# Substitutions in a minibinder against YwnH

The target is the phosphinothricin acetyltransferase YwnH from Vibrio.

Target sequence: MVITMTLLAFQQEHYKQLIDWIDSAELNYLWGGPAYQYPLTVESVDVHCSQAEVKPYLYAHQGQEAGFVELYHHSNDIARICRVFVAPQFRGQGVAKTMLQALIREARNQGYSEITLCVFSHNLSAIRCYHSLGFVEVKREYGIREFDGESWELIYMDKPL

Starting binder sequence: NSADNAKIAAALIEKLEQLLEVARRYKREGYDRDVFLAVKQAAQSTLKKYAKMKGGGGDPDVIELEAAYAKIQDMDQLIAFIELFLEKVKQ

The two are predicted to dock like this:
């Protein structure tokens, strides 16, 4: 029996799992930025995921729902990784890196020449993961993203495909 | 008081000019929905501070700005809103 570790199209039957995973306002902003109001609802997830430029994925690891990630169409040449999440029981096991390697392959197969992302500067483990995948910092931005009255610094990172 | 309002107005101008530059950059360089939403949310927060400085929601400029804010659906409308808002604060 082969256990597949692959990106699956994120569909309506998966919405409740995402809602259960994103279980605090702070996590919602860290993960989703301004795109979602906390708490997530079936309706808000459906509206967001139905946008033509948003390609949401569920990551299955050893037959279990292990993570979520979006590939965003920025232009014909540039894709963006958005809303990276790994379920708590899979953290510290390299699952984020493996999921993102699969997403990077998918972006390359779709013909993008560059893949980008944003990450808050206090999210040190994510930054280390992205560096290990070949992303490099290209700029920082402060004062635009706020949570609970506090500005969070945003790092932009790019990778050629 | 008048001194406090001058400090508040200066801070509002600085924030709005920052938001305007970000919005214009993303219009030139390519639309990003997360940036649009972030700038729009920051503009709303700034409008609430302006409304407080003006004594609440009954002020004619606040009413005009709130109506314009409600109509924002794209980056062009967001830029136009921030430009209008800057004009009001600078008066």
């Amino acid at each position: 029996m082969v256990i597949t570790m692959t990106l699956l199209a994120f569909q309506q039957e998966h919405y409740k799992q995402l809602i259960d995973w994103i279980d605090s306002a702070e996590l919602n902003y860290l993960w989703g930025g301004p795109a979602y109001q906390y708490p997530l609802t079936v309706e808000s997830v459906d509206v967001h995921c139905s946008q033509a430029e948003v390609k949401p994925y569920l990551y299955a690891h050893q037959g279990q729902e292990a993570g979520f990630v979006e590939l965003y169409h920025h232009s014909n040449d540039i894709a963006r990784i958005c809303r990276v999440f790994v379920a708590p029981q899979f953290r510290g096991q390299g699952v984020a890196k493996t999921m993102l390697q699969a997403l990077i392959r998918e972006a390359r197969n779709q013909g993008y020449s560059e893949i980008t992302l944003c990450v808050f500067s206090h999210n040190l483990s994510a930054i280390r993961c992205y560096h290990s995948l070949g992303f490099v910092e290209v700029k920082r931005e402060y004062g635009i993203r706020e949570f609970d009255g506090e500005s969070w610094e945003l790092i932009y990172m790019d990778k050629p495909l | 008081n008048s001194a406090d309002n001058a400090k508040i107005a200066a801070a509002l101008i600085e924030k709005l000019e920052q938001l305007l530059e970000v919005a214009r950059r993303y219009k030139r360089e390519g639309y990003d929905r997360d940036v649009f939403l972030a700038v729009k949310q920051a503009a709303q927060s700034t409008l609430k501070k302006y409304a407080k400085m003006k004594g609440g929601g009954g002020d004619p400029d606040v009413i005009e700005l709130e109506a314009a804010y409600a109509k924002i659906q794209d980056m062009d409308q967001l830029i136009a809103f921030i430009e209008l808002f800057l004009e009001k604060v600078k008066q």

All structures and binding effects described here are computed predictions, not experimental measurements.

## Q41→W

Problem: If the binder carried Q41→W, would its predicted binding get stronger?

Solution: No, it is predicted to weaken greatly. Q41, in the binder's second helix, rests against target P34 and hydrogen-bonds to its backbone. With tryptophan, the binder has no reliable placement, which suggests that the bulky ring is a poor stand-in for the slender amide. The starting design remains the reference, the best design so far and the basis for the next variant.

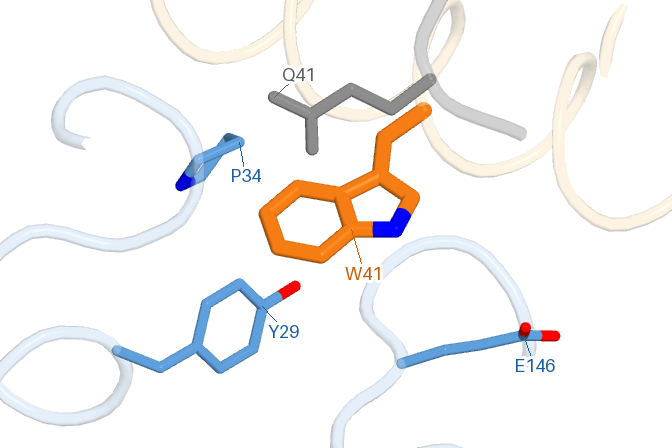
Q41→W is shown near target Y29, P34 and E146, with the old side chain gray, the new one orange and target residues blue. The close-ups each come from a single predicted structure, whose polar contacts are dashed; a bond that most other predictions lack is treated as absent in the text.

## Y31→Q and A38→V

Problem: Would Y31→Q with A38→V leave the binder's predicted binding any different from the reference's?

Solution: Yes, it is predicted to be far weaker. In the reference, binder loop residue Y31 only grazes target Y72 and H74, while binder A38, in helix 2, sits against target R145. Valine may crowd that arginine, but the variant's position is uncertain and neither substitution can be blamed alone. Both are dropped.

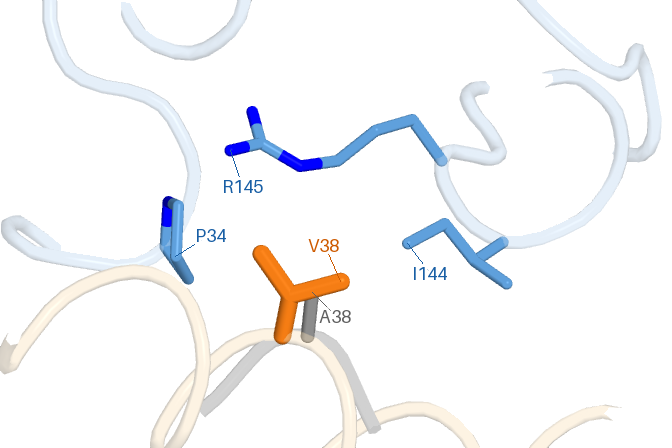
A38→V is shown with target P34, I144 and R145.

## Y26→I

Problem: What does Y26→I do to the modelled interaction?

Solution: Nothing notable; the interaction is predicted to hold. Binder Y26, in helix 1, hydrogen-bonds to target Y156, whereas isoleucine makes no lasting contact. Binder D32 meanwhile settles against target Y72, so the hydrogen bond seems either dispensable or compensated. The reference keeps Y26.

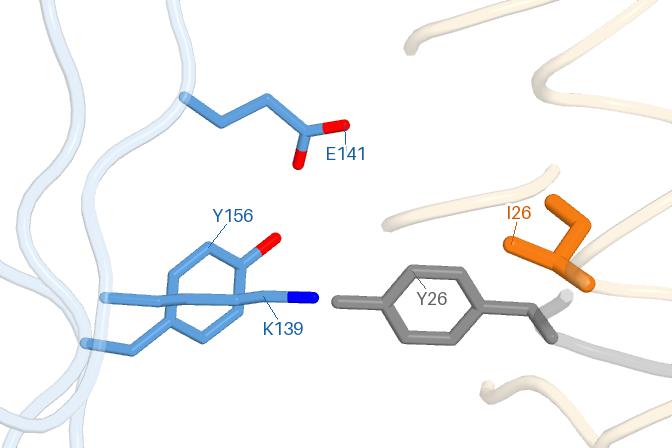
Y26→I is shown with target K139, E141 and Y156.

## Q41→G

Problem: What is the verdict on Q41→G: tighter, looser or the same predicted binding?

Solution: Looser, by prediction. Glycine has no side chain to cover target P34 or reach its backbone, and the bond from binder Y26 to target Y156 also disappears. Losing the hold on P34 is a plausible cause, and glycine may also make helix 2 less stable. Q41 stays.

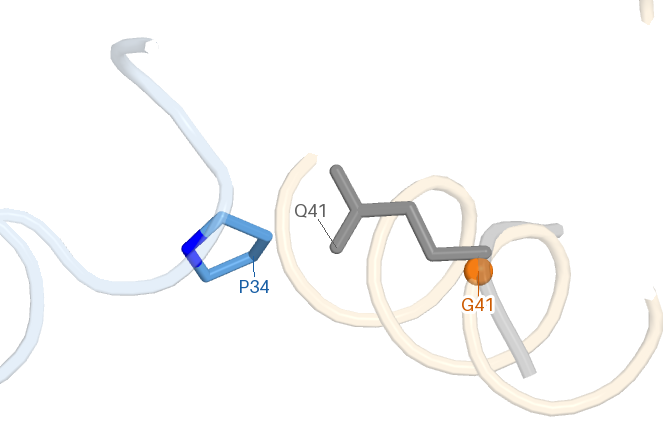
Q41→G is shown with target P34.

## V22→A

Problem: Should the V22→A variant be considered a downgrade from the reference?

Solution: No, it is a predicted upgrade. Valine in binder helix 1 presses against target I144, while alanine only brushes it. Reduced contact does not itself explain a gain. Alanine favors helices more than valine does, and its smaller size may let the target loop sit more comfortably. The A22 variant becomes the reference.

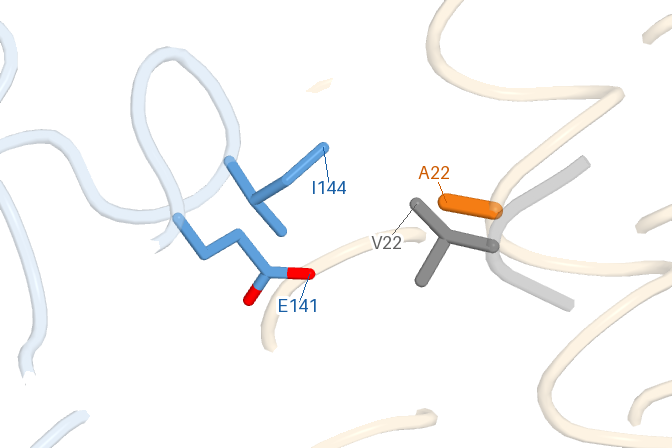
V22→A is shown with target E141 and I144.

## D34→N

Problem: How does D34→N alter the way the binder recognises the target?

Solution: Predicted recognition worsens sharply. In the reference, binder D34 in helix 2 lies against target P34 and forms salt bridges with target R80 and R83. Asparagine keeps the proline contact and hydrogen-bonds to the backbone of target G32 and A35, but loses the bridges. Binder Q18 also comes away from target I144. Since aspartate and asparagine are similar in size, the missing charge is the likely cause. D34 stays.

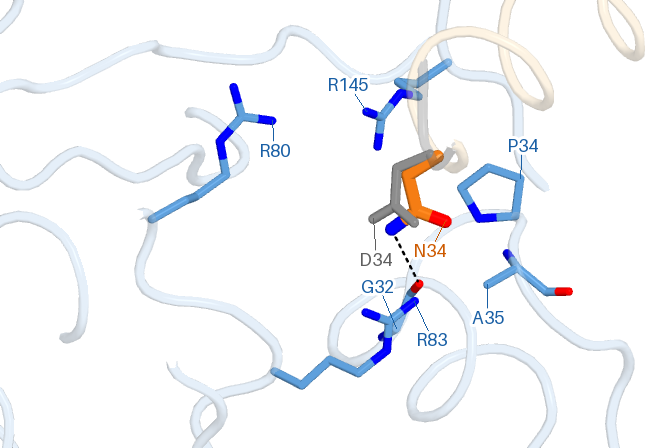
D34→N is shown with target G32, P34, A35, R80 and R83.

## Y26→Q

Problem: If the binder carried Y26→Q, would it be expected to bind more strongly?

Solution: No, predicted binding stays about the same. Binder Y26 now hydrogen-bonds to target E141 and Y156, and glutamine engages neither steadily. Together with the isoleucine result, this suggests that these bonds add little, perhaps because water can satisfy the same groups. The reference is unchanged.

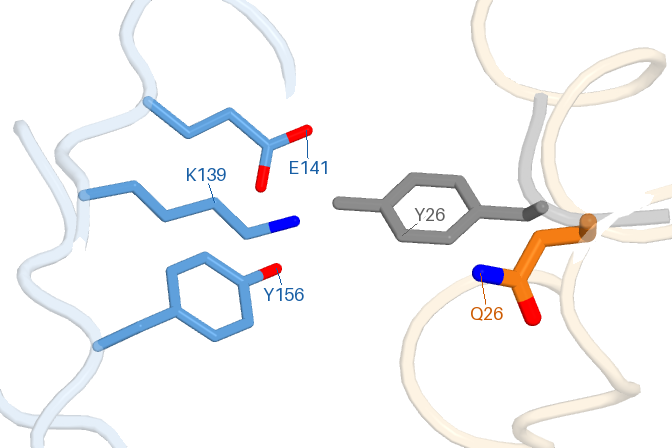
Y26→Q is shown with target K139, E141 and Y156.

## Q18→I and L84→F

Problem: Would a variant with Q18→I and L84→F be expected to bind any differently from the reference?

Solution: No, essentially no differently in the prediction. Binder Q18, in helix 1, hydrogen-bonds to the backbone of target Y142 and leans on I144, while isoleucine only skims both. Binder position 84, in helix 4, has no stable contact before or after. The Q18 contacts appear expendable, unless the substitutions offset each other. Neither is kept.

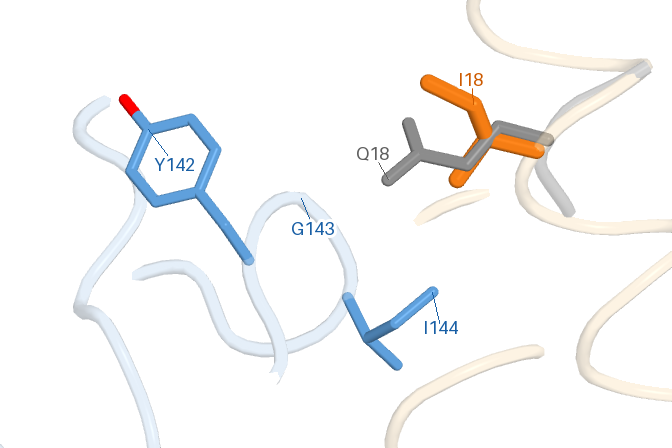
Q18→I is shown with target Y142, G143 and I144.

## L37→Y

Problem: What does L37→Y do to the interaction with the target?

Solution: It loosens the modelled interaction. Binder L37, in helix 2, covers target P34, and tyrosine extends that contact to target A35. Around it, binder A38 gains contact with the proline while binder D34 loses it. The larger ring may shift the helix, in which case touching more of the target comes at the cost of fit. L37 stays.

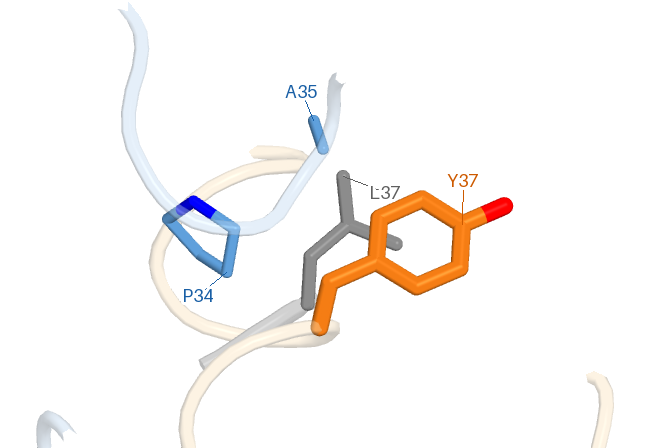
L37→Y is shown with target P34 and A35.

## Q41→W in the A22 design

Problem: With binder A22 in place, does Q41→W give tighter, looser or the same predicted binding?

Solution: Looser, the prediction says. Tryptophan now lies against target Y29 and P34, but glutamine's hydrogen bond to the P34 backbone is gone. Binder Q18 also loses contact with target I144, and binder D34 with target P34. Since both glycine and tryptophan fare worse here, glutamine's combination of size and hydrogen bonding seems to matter. Q41 is retained.

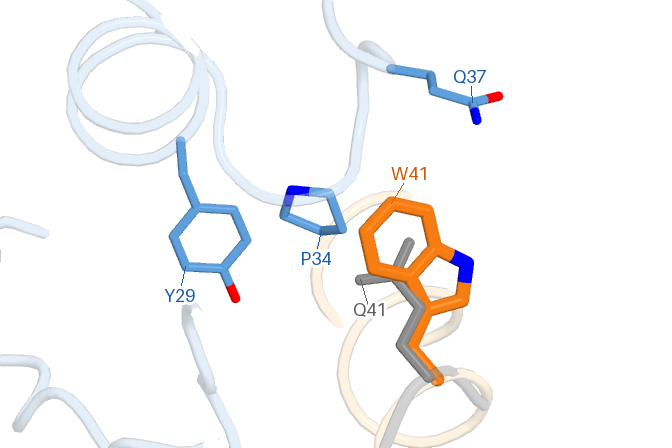
Q41→W is shown with target Y29, P34 and Q37.

## Y26→D and A38→E

Problem: Is the variant with Y26→D and A38→E a downgrade from the reference?

Solution: Yes, a large predicted downgrade. The substitutions replace the binder's tyrosine bonded to target E141 and Y156 and its alanine beside target R145, and no dependable arrangement of the complex emerges. Aspartate could repel E141, and glutamate may be too large for its site despite the arginine's opposite charge. Their effects cannot be separated, and both are dropped.

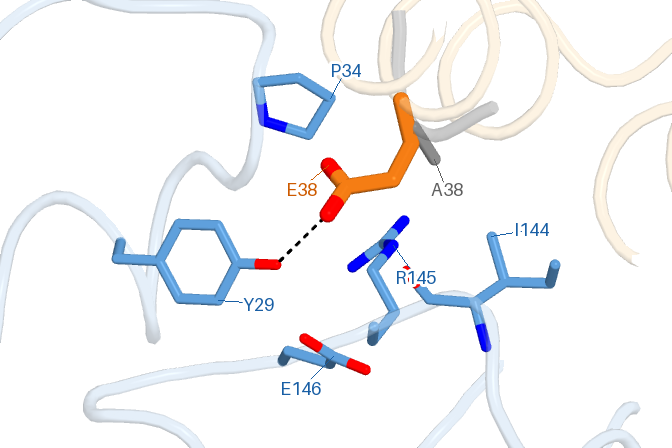
A38→E is shown with target P34, I144, R145 and E146.

## D32→W and D34→W

Problem: How do D32→W and D34→W together alter recognition of the target?

Solution: Computed recognition becomes much worse. In the reference, binder loop residue D32 touches target Y72 and pairs with target R80, while binder D34 pairs with target R80 and R83. The tryptophans remove both negative charges and add considerable bulk. Either effect could be responsible, but the variant cannot be placed well enough to tell. Both aspartates stay.

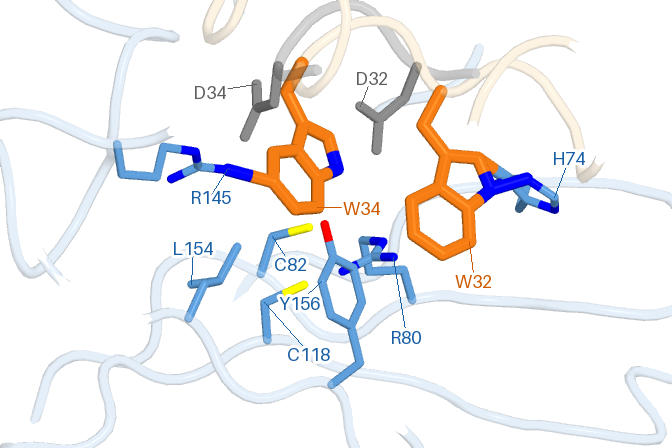
D32→W and D34→W are shown with target H74, R80, R145 and Y156.

## D34→G

Problem: If the binder carried D34→G, would its modelled binding get stronger?

Solution: No, it is predicted to weaken instead. Glycine gives up the salt bridges to target R80 and R83 and scarcely reaches target P34 and A35. Binder Q41 lets go of target P34 and binder Q18 of target I144, although the backbone of binder E29 gains a hydrogen bond to target H74. Lost charge again fits the result, but the contacts do not explain why glycine costs less than asparagine. The reference stands.

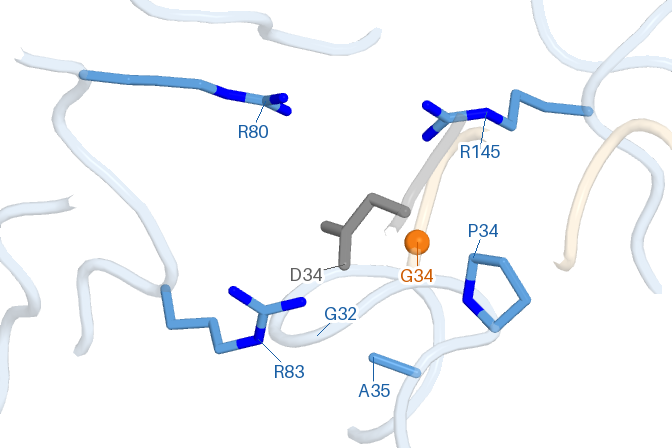
D34→G is shown with target P34, A35, R80 and R83.

## K15→Q

Problem: Would K15→Q make any difference to predicted binding?

Solution: Yes, the variant is expected to bind more weakly. Binder K15, in helix 1, hydrogen-bonds to the backbone of target G143 and forms a salt bridge with target E146. Glutamine preserves the hydrogen bond but not the bridge, and binder A38 gains contact with target P34. This points to the positive charge as lysine's useful feature. K15 stays.

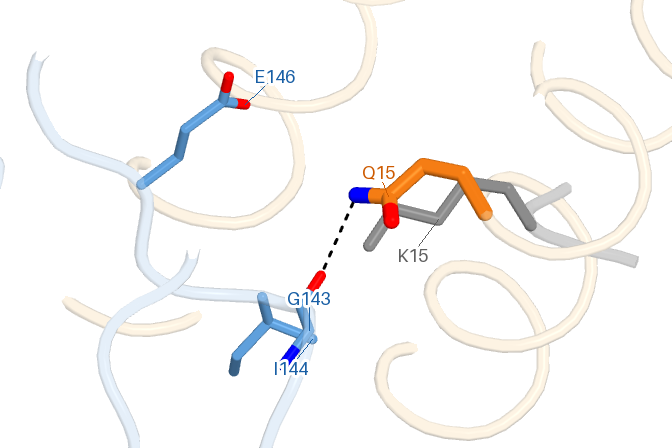
K15→Q is shown with target G143, I144 and E146.

## K15→P

Problem: What does K15→P do to the interaction?

Solution: It loosens the predicted interaction. Proline keeps neither of lysine's links to target G143 and E146, and nearby binder Q18 loses its hold on target Y142 and I144. Like glutamine, proline is uncharged. It also lacks a backbone amide hydrogen and may distort helix 1. The substitution is discarded.

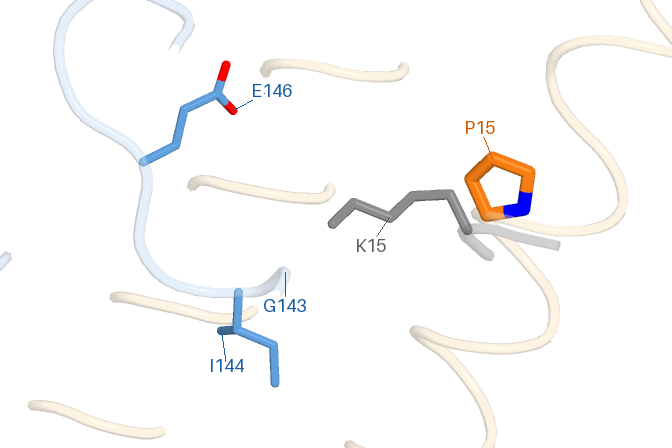
K15→P is shown with target G143, I144 and E146.

## A38→G

Problem: What is the verdict on A38→G: tighter, looser or the same modelled binding?

Solution: Looser, as modelled. Alanine's methyl group rests on target R145, whereas glycine makes only glancing contact with target P34, I144 and R145. Binder L19 gains contact with target I144, and binder Y26 bonds to target K139. However, binder Q18 and D34 lose their packing, and binder Q41 loses its hydrogen bond. The methyl group may help to seat and stiffen helix 2. A38 stays.

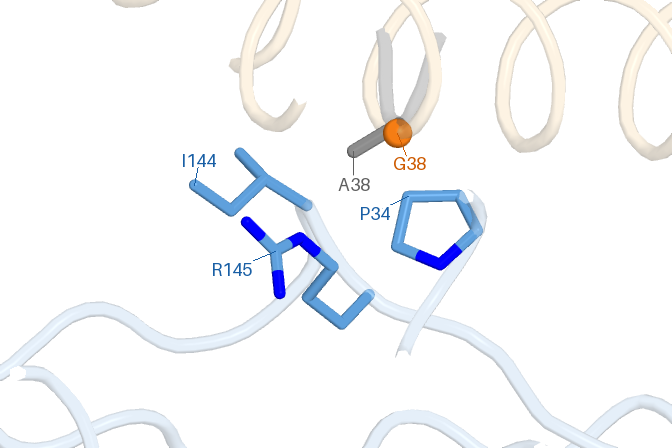
A38→G is shown with target P34, I144 and R145.

## D34→I and Q41→I

Problem: Should the variant with D34→I and Q41→I count as a downgrade?

Solution: Yes, the predicted downgrade is severe. Both original binder residues touch target P34, which might seem to invite hydrophobic replacements. Yet isoleucine can reproduce neither aspartate's salt bridges to target R80 and R83 nor glutamine's hydrogen bond to the target backbone. The variant's placement is unreliable, so each substitution's share is unknown. Neither is carried forward.

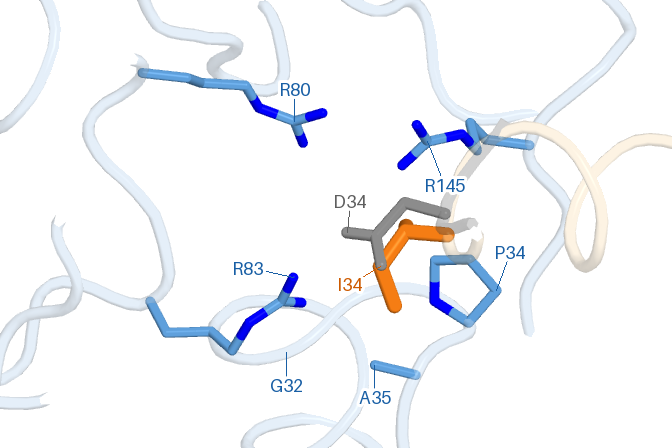
D34→I is shown with target P34, R80 and R83, with the variant laid onto the earlier design's pose.

## V35→E and F81→Y

Problem: How do V35→E and F81→Y alter the way the binder recognises the target?

Solution: Predicted recognition improves greatly. Binder V35, in helix 2, has no persistent contact, but glutamate forms a salt bridge with target R80 and a hydrogen bond to target Y156. Binder position 81, in helix 4, makes no lasting contact with either side chain. The new contacts suggest E35 as the main contributor, although no variant isolates it. Both substitutions enter the reference.

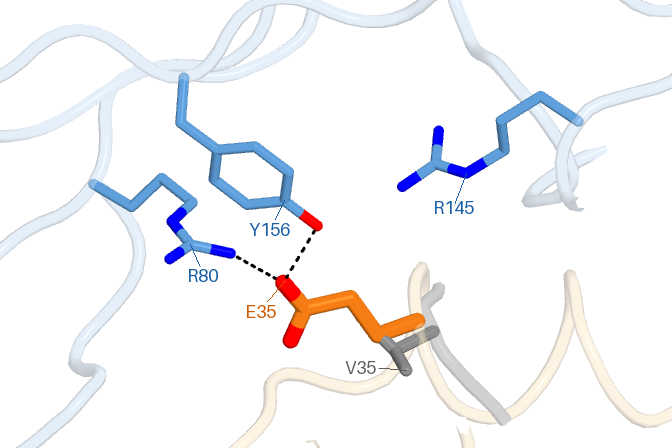
V35→E is shown with target R80, R145 and Y156.

## The design with V22→A, V35→E and F81→Y

The best design overall carries these three substitutions. It is predicted to bind far better than the starting design, and its interface is modelled with confidence.

Final binder sequence: NSADNAKIAAALIEKLEQLLEAARRYKREGYDRDEFLAVKQAAQSTLKKYAKMKGGGGDPDVIELEAAYAKIQDMDQLIAYIELFLEKVKQ

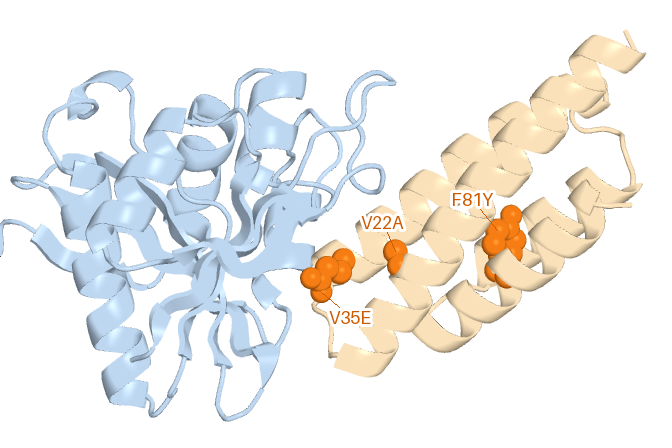
The whole final complex is shown with the target pale blue, the binder pale orange and the side chains that differ from the start as orange spheres.

## What this target wants from a binder

The predictions favor a cluster of acidic side chains facing target R80 and R83. In the final design, binder D32 and E35 pair with R80, and binder D34 pairs with R83. The evidence is clearest for D34, since positions 32 and 35 change only alongside other substitutions.

Around target P34 and R145, the predictions favor a closely fitted helix 2, with leucine at binder position 37, a small alanine at 38 and a hydrogen-bonding glutamine at 41. Along binder helix 1, they favor a positive charge at 15 for target E146, and alanine over valine at 22 beside target I144. Binder position 26 tolerates the neutral replacements tried, and position 18 may be similarly forgiving.

The changes they disfavor are removing the binder's charge at 15 or 34, placing large aromatic rings at 37 or 41, and putting glycine or proline at the helical contact positions where these are tried.